User: How does this starting nanobody sit on its target, a winged helix domain-containing protein from Paracoccaceae?

Target: MGKPQTWDRVIWTQISTDGTIGKFTTTAGETWALRALIAAGNEGLRPTDGAEGRFALLVEKLRALGVQIDSTSQAAGANVRTGFRLMGTVERFR

Nanobody: QVQLQESGGGLVQAGGSLRLSCAASGRTFSRRAIGWFRQAPGKEREFVATISPDASAEYYTDSVKGRFTISRDNAKNTVYLQMNSLKPDDTAVYYCAALSRLDTISTKPEEYAYWGQGTQVTVSS

Folding the sequences together gives this model.
Amino acid sequence: MGKPQTWDRVIWTQISTDGTIGKFTTTAGETWALRALIAAGNEGLRPTDGAEGRFALLVEKLRALGVQIDSTSQAAGANVRTGFRLMGTVERFR
Amino acid sequence: QVQLQESGGGLVQAGGSLRLSCAASGRTFSRRAIGWFRQAPGKEREFVATISPDASAEYYTDSVKGRFTISRDNAKNTVYLQMNSLKPDDTAVYYCAALSRLDTISTKPEEYAYWGQGTQVTVSS
Repeated sequence: MGKPQTWDRVIWTQISTDGTIGKFTTTAGETWALRALIAAGNEGLRPTDGAEGRFALLVEKLRALGVQIDSTSQAAGANVRTGFRLMGTVERFR
Repeated sequence: QVQLQESGGGLVQAGGSLRLSCAASGRTFSRRAIGWFRQAPGKEREFVATISPDASAEYYTDSVKGRFTISRDNAKNTVYLQMNSLKPDDTAVYYCAALSRLDTISTKPEEYAYWGQGTQVTVSS
């Protein structure tokens, strides 16, 4: 009873910060993570401890597609938490 | 680990088309992004286009977007660059290259470890 992986695939365009132009296809999990990064905007997002590992894995999958995602961290103190921020311009192609 | 050979270069008039092929040998071809780069005389080698191992992502330098199309056939260990609407500024030696890391993609030439010998493309005005 598994659903086909291709049924949830989404095609995106990216204009990278250096001006290169790309197209890439995401799976359902990657789409979910990418939508979260889009919604977070320039502030980026920091996953909660319960979701931190899973979100980081999806970020690595997006990076493997060439999606530009920066890791951000607080500079102060001993407490460093990883946030993620989408750097390029990404738009759903359809 | 991967050996690459370009073909399909030549002389063509502006507005014309060429299709470059990059034939690969080696067991990791299907896990490596393959890119096309070009170098005109006196200039640095520049990125043209790249395609991910499973063809789920492709990227182009701005000046070729809409004119060039990269594709791959992993069963034939081959990557293609279809070049349409060619301009004299496209004149260069074109190189295919395979990414050092597996299962990812990059537009940066310094991340590519395996290179072909190049094929000349000359676009006359």

Expert: Numbering each chain sequentially, binder S56, E58 and Y60 form backbone hydrogen bonds with target strand residues T25, K23 and I21. Binder Y59 hydrogen-bonds to target Q14 and the backbone of L65 and G66. Binder A57 lies against target F24 and L65, while CDR3 residues T104 and I105 meet helical target A64 and L65.

All structures and outcomes here are computed, with effects inferred by comparing predicted interfaces rather than measured.

User: What does E58->W do in CDR2?

Expert: Predicted affinity is higher, so this becomes the parent sequence. Tryptophan keeps glutamate's backbone bond and packing with target K23, while binder Y59 loses its bond to target G66. These contacts don't explain the gain.

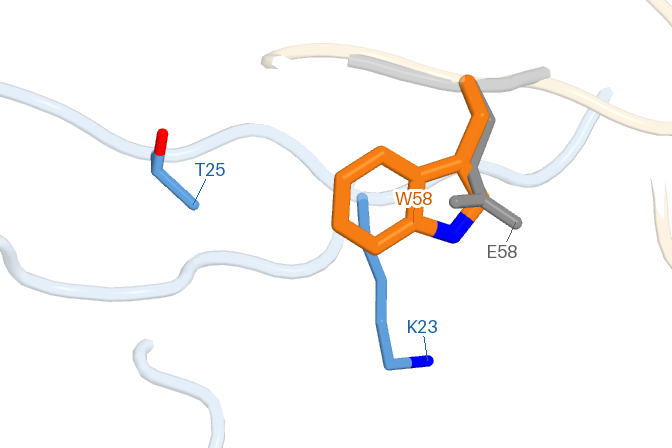
E58->W beside target K23 and T25, with the old side chain gray, the new orange and target residues blue. Here and below, any dashes link polar atoms that lie close in one sampled model; the text follows the consensus of the predictions, so the two can differ.

User: And adding S56->R with Y59->F?

Expert: The modelled interaction gets stronger, and both mutations carry forward. R56 retains the backbone bond to target T25 and adds another bond there, a salt bridge to E30 and packing on L65. F59 gives up tyrosine's hydrogen bonds and rests against target Q14, T20, I21 and G22. The pose shifts, shedding framework contacts, and neither mutation can be credited alone.

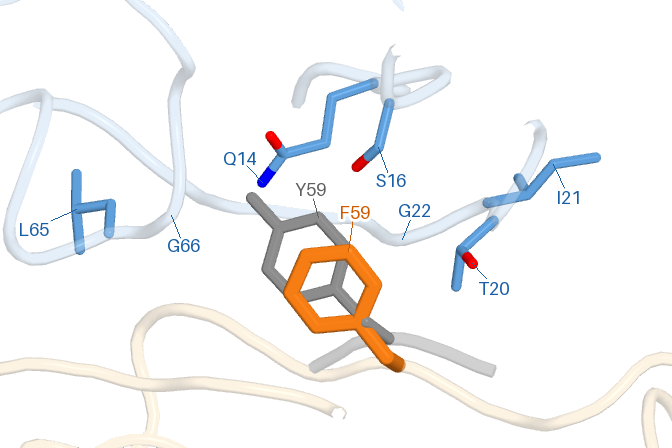
Y59->F near target Q14, T20, I21 and G22.

User: What about D54->I with A57->P?

Expert: The calculation strongly disfavors the pair, yielding no reliable pose. D54 only grazes target L65, whereas A57 packs against it. Proline may distort the backbone pairing, though its effect isn't isolated.

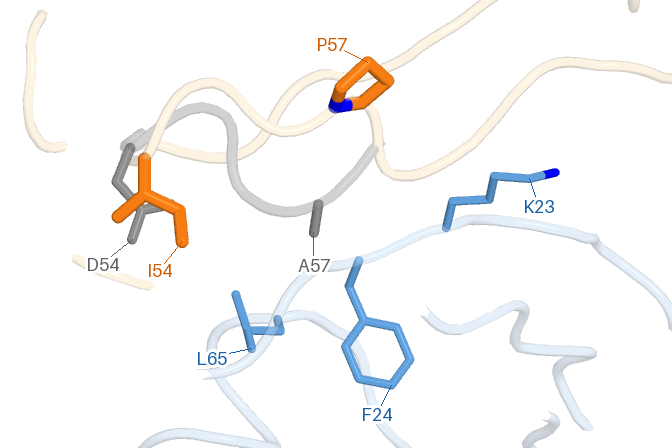
A57->P and D54->I, overlaid on the earlier pose, near target K23, F24 and L65.

User: How does R56->W fare?

Expert: Predicted affinity is far lower, and the placement becomes uncertain. Tryptophan cannot form arginine's salt bridge to target E30, which suggests that bulk is no substitute for charge here.

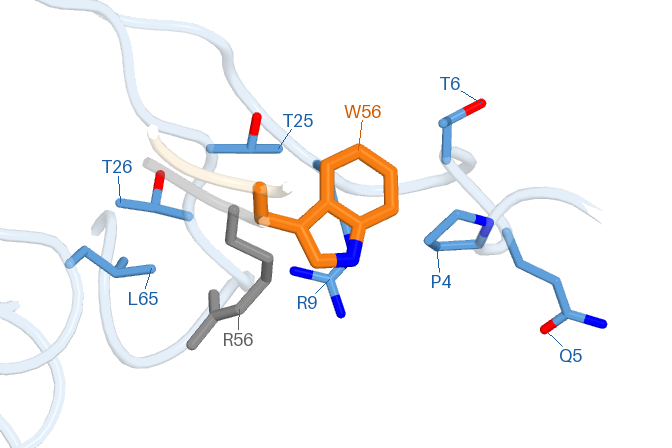
R56->W near target R9, T25 and L65.

User: What happens with T107->Q in CDR3?

Expert: Predicted affinity is essentially unchanged, so the parent sequence stays. Threonine just brushes target T20; glutamine packs on it and hydrogen-bonds to S16 and T20. Binder F59 loses its T20 contact, possibly offsetting those gains.

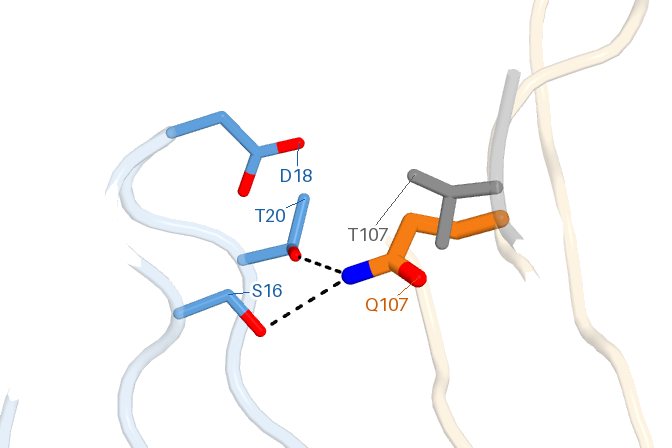
T107->Q near target S16, D18 and T20.

User: And A57->R with F59->Y?

Expert: This candidate is expected to reduce affinity sharply, and has no dependable pose. Tyrosine was accommodated at 59 earlier, so suspicion falls on arginine crowding alanine's spot against target L65.

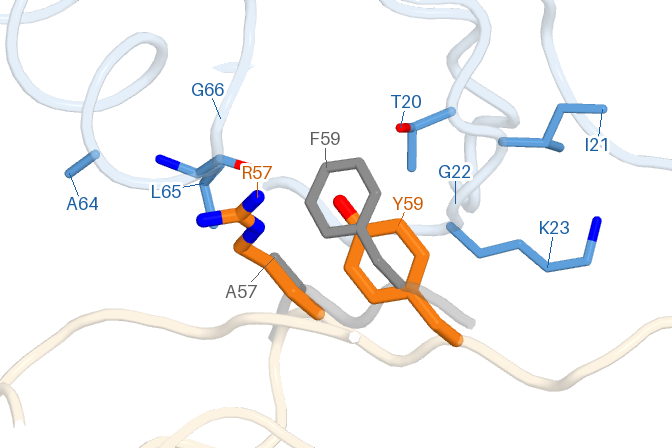
F59->Y and A57->R near target G22, K23 and L65.

User: What of R56->I with W58->N?

Expert: The modelled interaction gets much weaker, with no trustworthy arrangement. Isoleucine cannot pair with target E30, and asparagine offers less surface than tryptophan, which covers target K23 and T25 in the parent sequence. Either could matter.

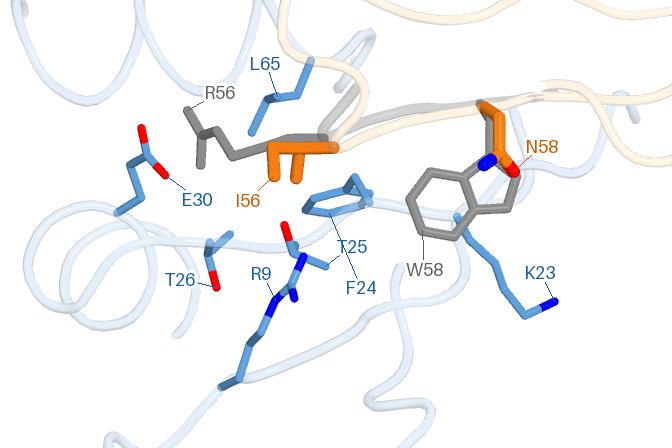
R56->I and W58->N, overlaid on the earlier pose, near target K23, T25 and E30.

User: How about W58->M with I105->L?

Expert: The calculation favors this candidate, making it the parent sequence. M58 keeps the backbone bond to target K23 without tryptophan's packing, while L105 reaches target G66 as well as L65. Binder F47 regains target T20, binder Y60 bonds to target I21 again, and binder F59 trades target T20 for G66. The pair may seat the nanobody better, but their shares are unknown.

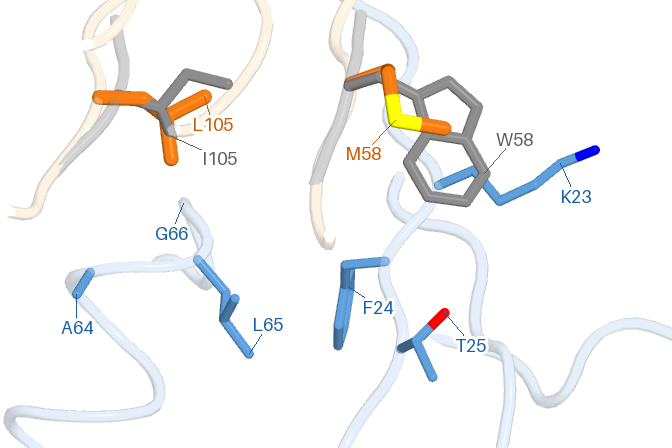
W58->M and I105->L near target K23, L65 and G66.

User: What do R56->Y and M58->G do?

Expert: Predicted affinity drops steeply, and no convincing pose emerges. Tyrosine removes the charge facing target E30, and flexible glycine may loosen the backbone pairing with target K23.

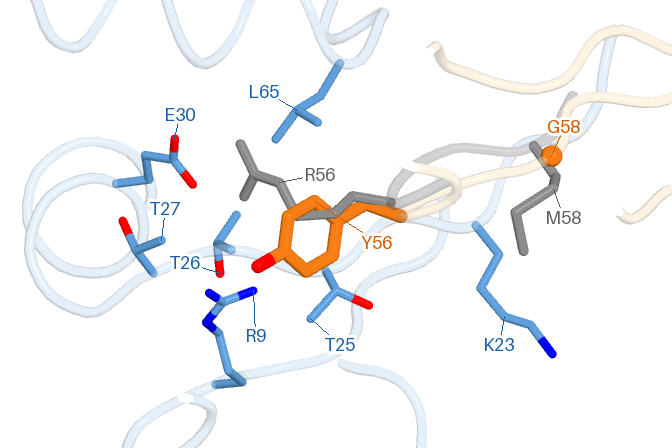
R56->Y and M58->G, overlaid on the earlier pose, near target K23, T25 and E30.

User: And F59->G with L105->F?

Expert: They are heavily disfavored by the calculation. F105 preserves leucine's contacts with target L65 and G66, but G59 loses the ring's packing on target Q14, G22 and G66, probably leaving a gap. Binder A57 also loses target F24, and binder T107 loses the contacts it now makes with target D18 and T20.

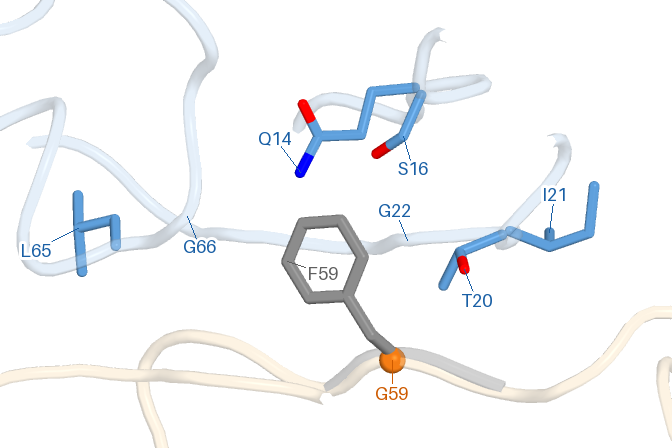
F59->G near target Q14, G22 and G66.

User: What about A57->V with L105->I?

Expert: A large loss of affinity is expected, and the pose is unresolved. Earlier parent sequences carried I105, so the likelier cause is branched valine fitting poorly where alanine meets target F24 and L65.

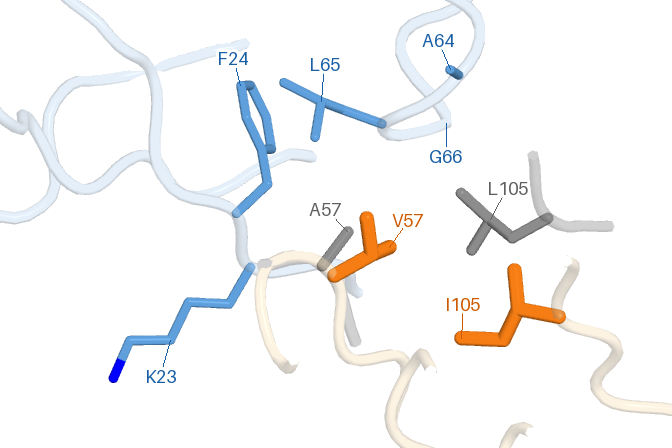
A57->V and L105->I near target F24, L65 and G66.

User: How do F59->V and L105->Y fare?

Expert: The modelled interaction weakens greatly, without a credible pose. Valine may be too short to span target Q14, G22 and G66, and tyrosine may crowd leucine's site by target L65.

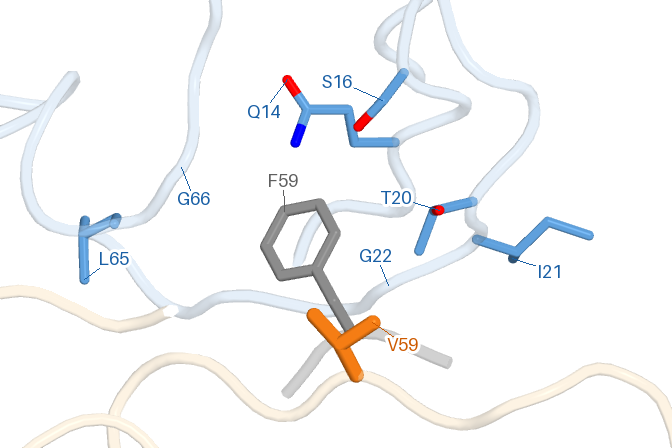
F59->V near target Q14, G22 and G66.

User: And R56->S with T107->K?

Expert: Predicted affinity is much lower, with no settled placement. Serine gives up the salt bridge to target E30, and lysine replaces a threonine that bonds to target D18 and packs on T20. The starting design carried S56, so lysine may share responsibility.

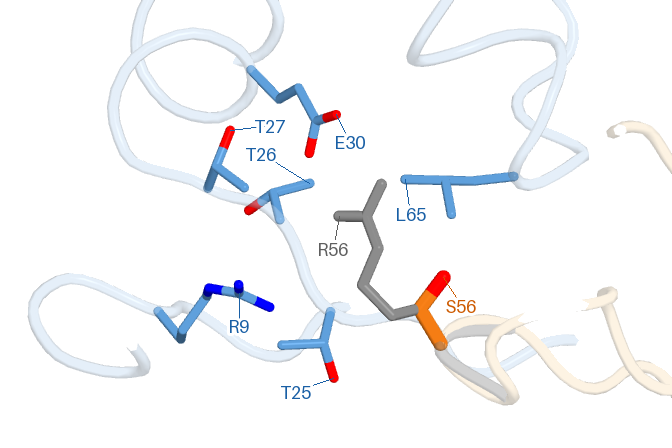
R56->S, overlaid on the earlier pose, near target T25 and E30.

User: What does F59->S do alone?

Expert: It is expected to reduce affinity. Serine only skims target I21 and G22, losing the ring's packing. Binder L105 loses target L65, and binder T107 loses target D18 and T20, suggesting that the ring also helps seat CDR3.

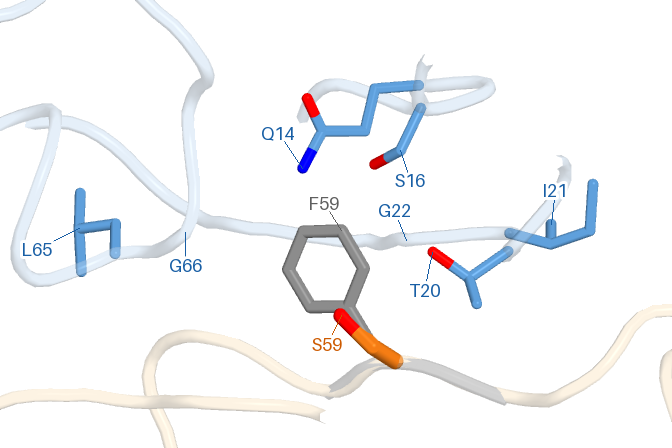
F59->S near target Q14, I21 and G22.

User: What about D103->Y?

Expert: The modelled interaction stays about the same, and the mutation isn't kept. Both side chains hardly reach target A64, so this CDR3 position seems peripheral.

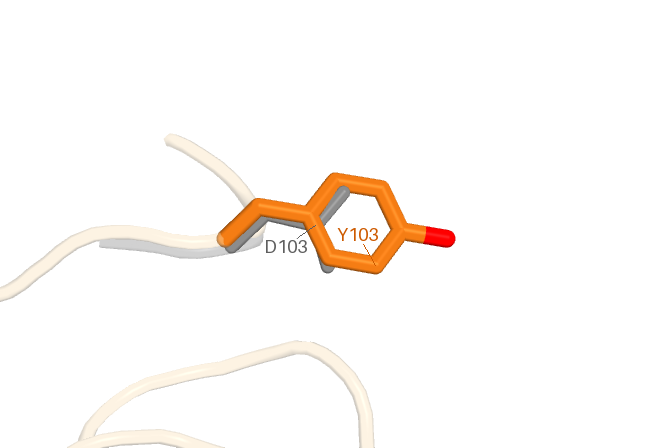
D103->Y, with no target residue close enough to draw.

User: And R56->L with F59->N?

Expert: The calculation disfavors this by a wide margin and finds no reliable pose. Leucine lacks the charge for target E30, while small, polar asparagine probably cannot replace the ring over target G22.

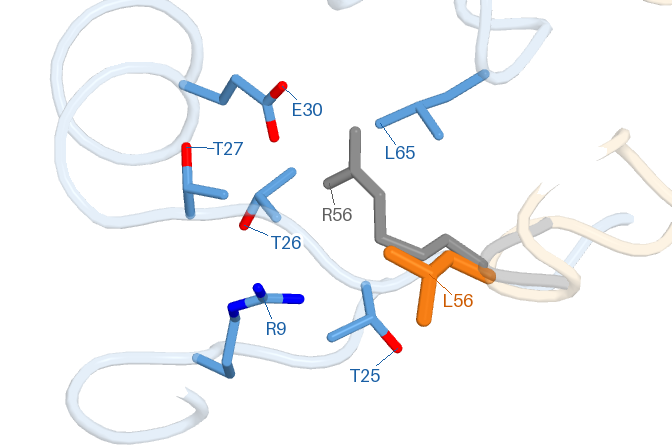
R56->L, overlaid on the earlier pose, near target T25, E30 and L65.

User: How about F59->I with L105->F?

Expert: Predicted affinity falls sharply. I59 rests on target T20 instead of Q14, G22 and G66, while F105 keeps leucine's contacts. Binder M58 gains packing on target K23, but binder F47, A57 and T104 lose target T20, F24 and A64, respectively. Hydrophobicity alone seems insufficient at 59, though F105 may contribute.

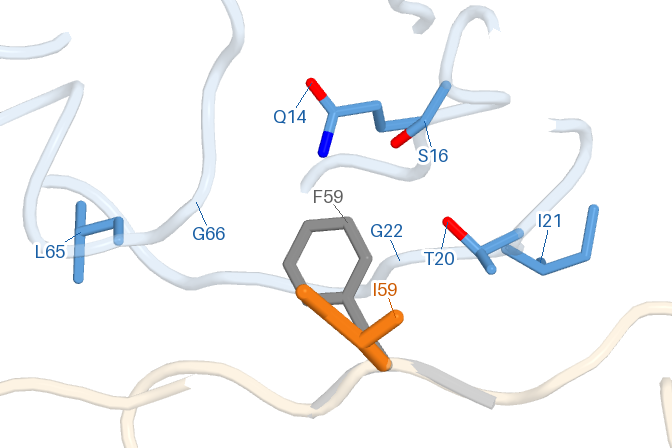
F59->I near target Q14, T20 and G22.

User: What happens with R56->N and F59->L?

Expert: The modelled interaction is far weaker. N56 keeps only the backbone bond to target T25, and L59 scarcely meets target Q14, I21 and G22. The pose shifts, with binder L105 leaving target L65 and G66 and binder T107 losing its bond to target D18. Both mutations plausibly contribute.

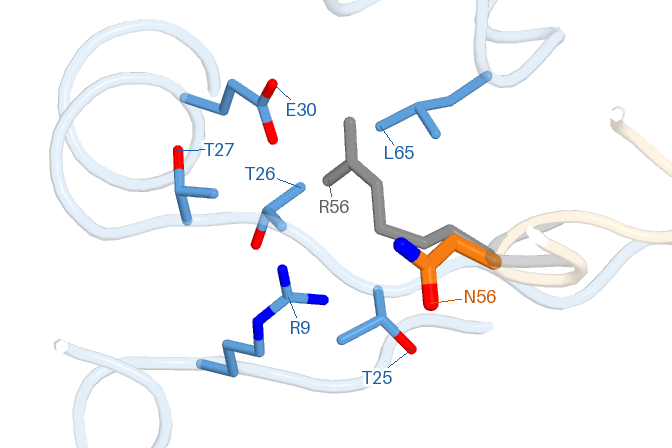
R56->N near target T25, E30 and L65.

User: Which design comes out best, and what does this target want?

Expert: The best carries S56->R, E58->M, Y59->F and I105->L, with a confidently modelled interface and much higher predicted affinity than the start.

Final sequence: QVQLQESGGGLVQAGGSLRLSCAASGRTFSRRAIGWFRQAPGKEREFVATISPDARAMFYTDSVKGRFTISRDNAKNTVYLQMNSLKPDDTAVYYCAALSRLDTLSTKPEEYAYWGQGTQVTVSS

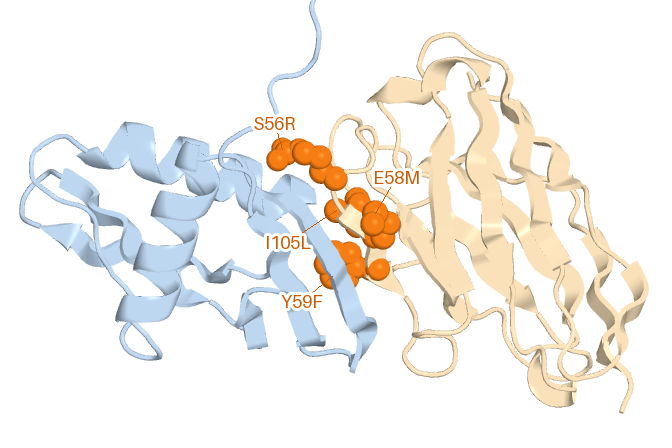
The final complex, with target pale blue, binder pale orange and side chains differing from the start as orange spheres.

The predictions favor backbone pairing of binder 56, 58 and 60 with target T25, K23 and I21. At 56 they favor arginine, which reaches target E30 despite lying near the like-charged target R9. They favor small alanine at 57 against target F24 and L65, and phenylalanine at 59 across target Q14, G22 and G66. Position 58 accepts methionine or tryptophan.

In CDR3, leucine at 105 suits target L65 and G66, and 107 accommodates neutral, polar threonine or glutamine by target T20. Extra hydrogen bonds alone bring no assured gain.

The calculations argue against replacing R56 or removing the ring at 59. Larger residues at 57 and aromatics at 105 also look unfavorable, though they appear only alongside other mutations.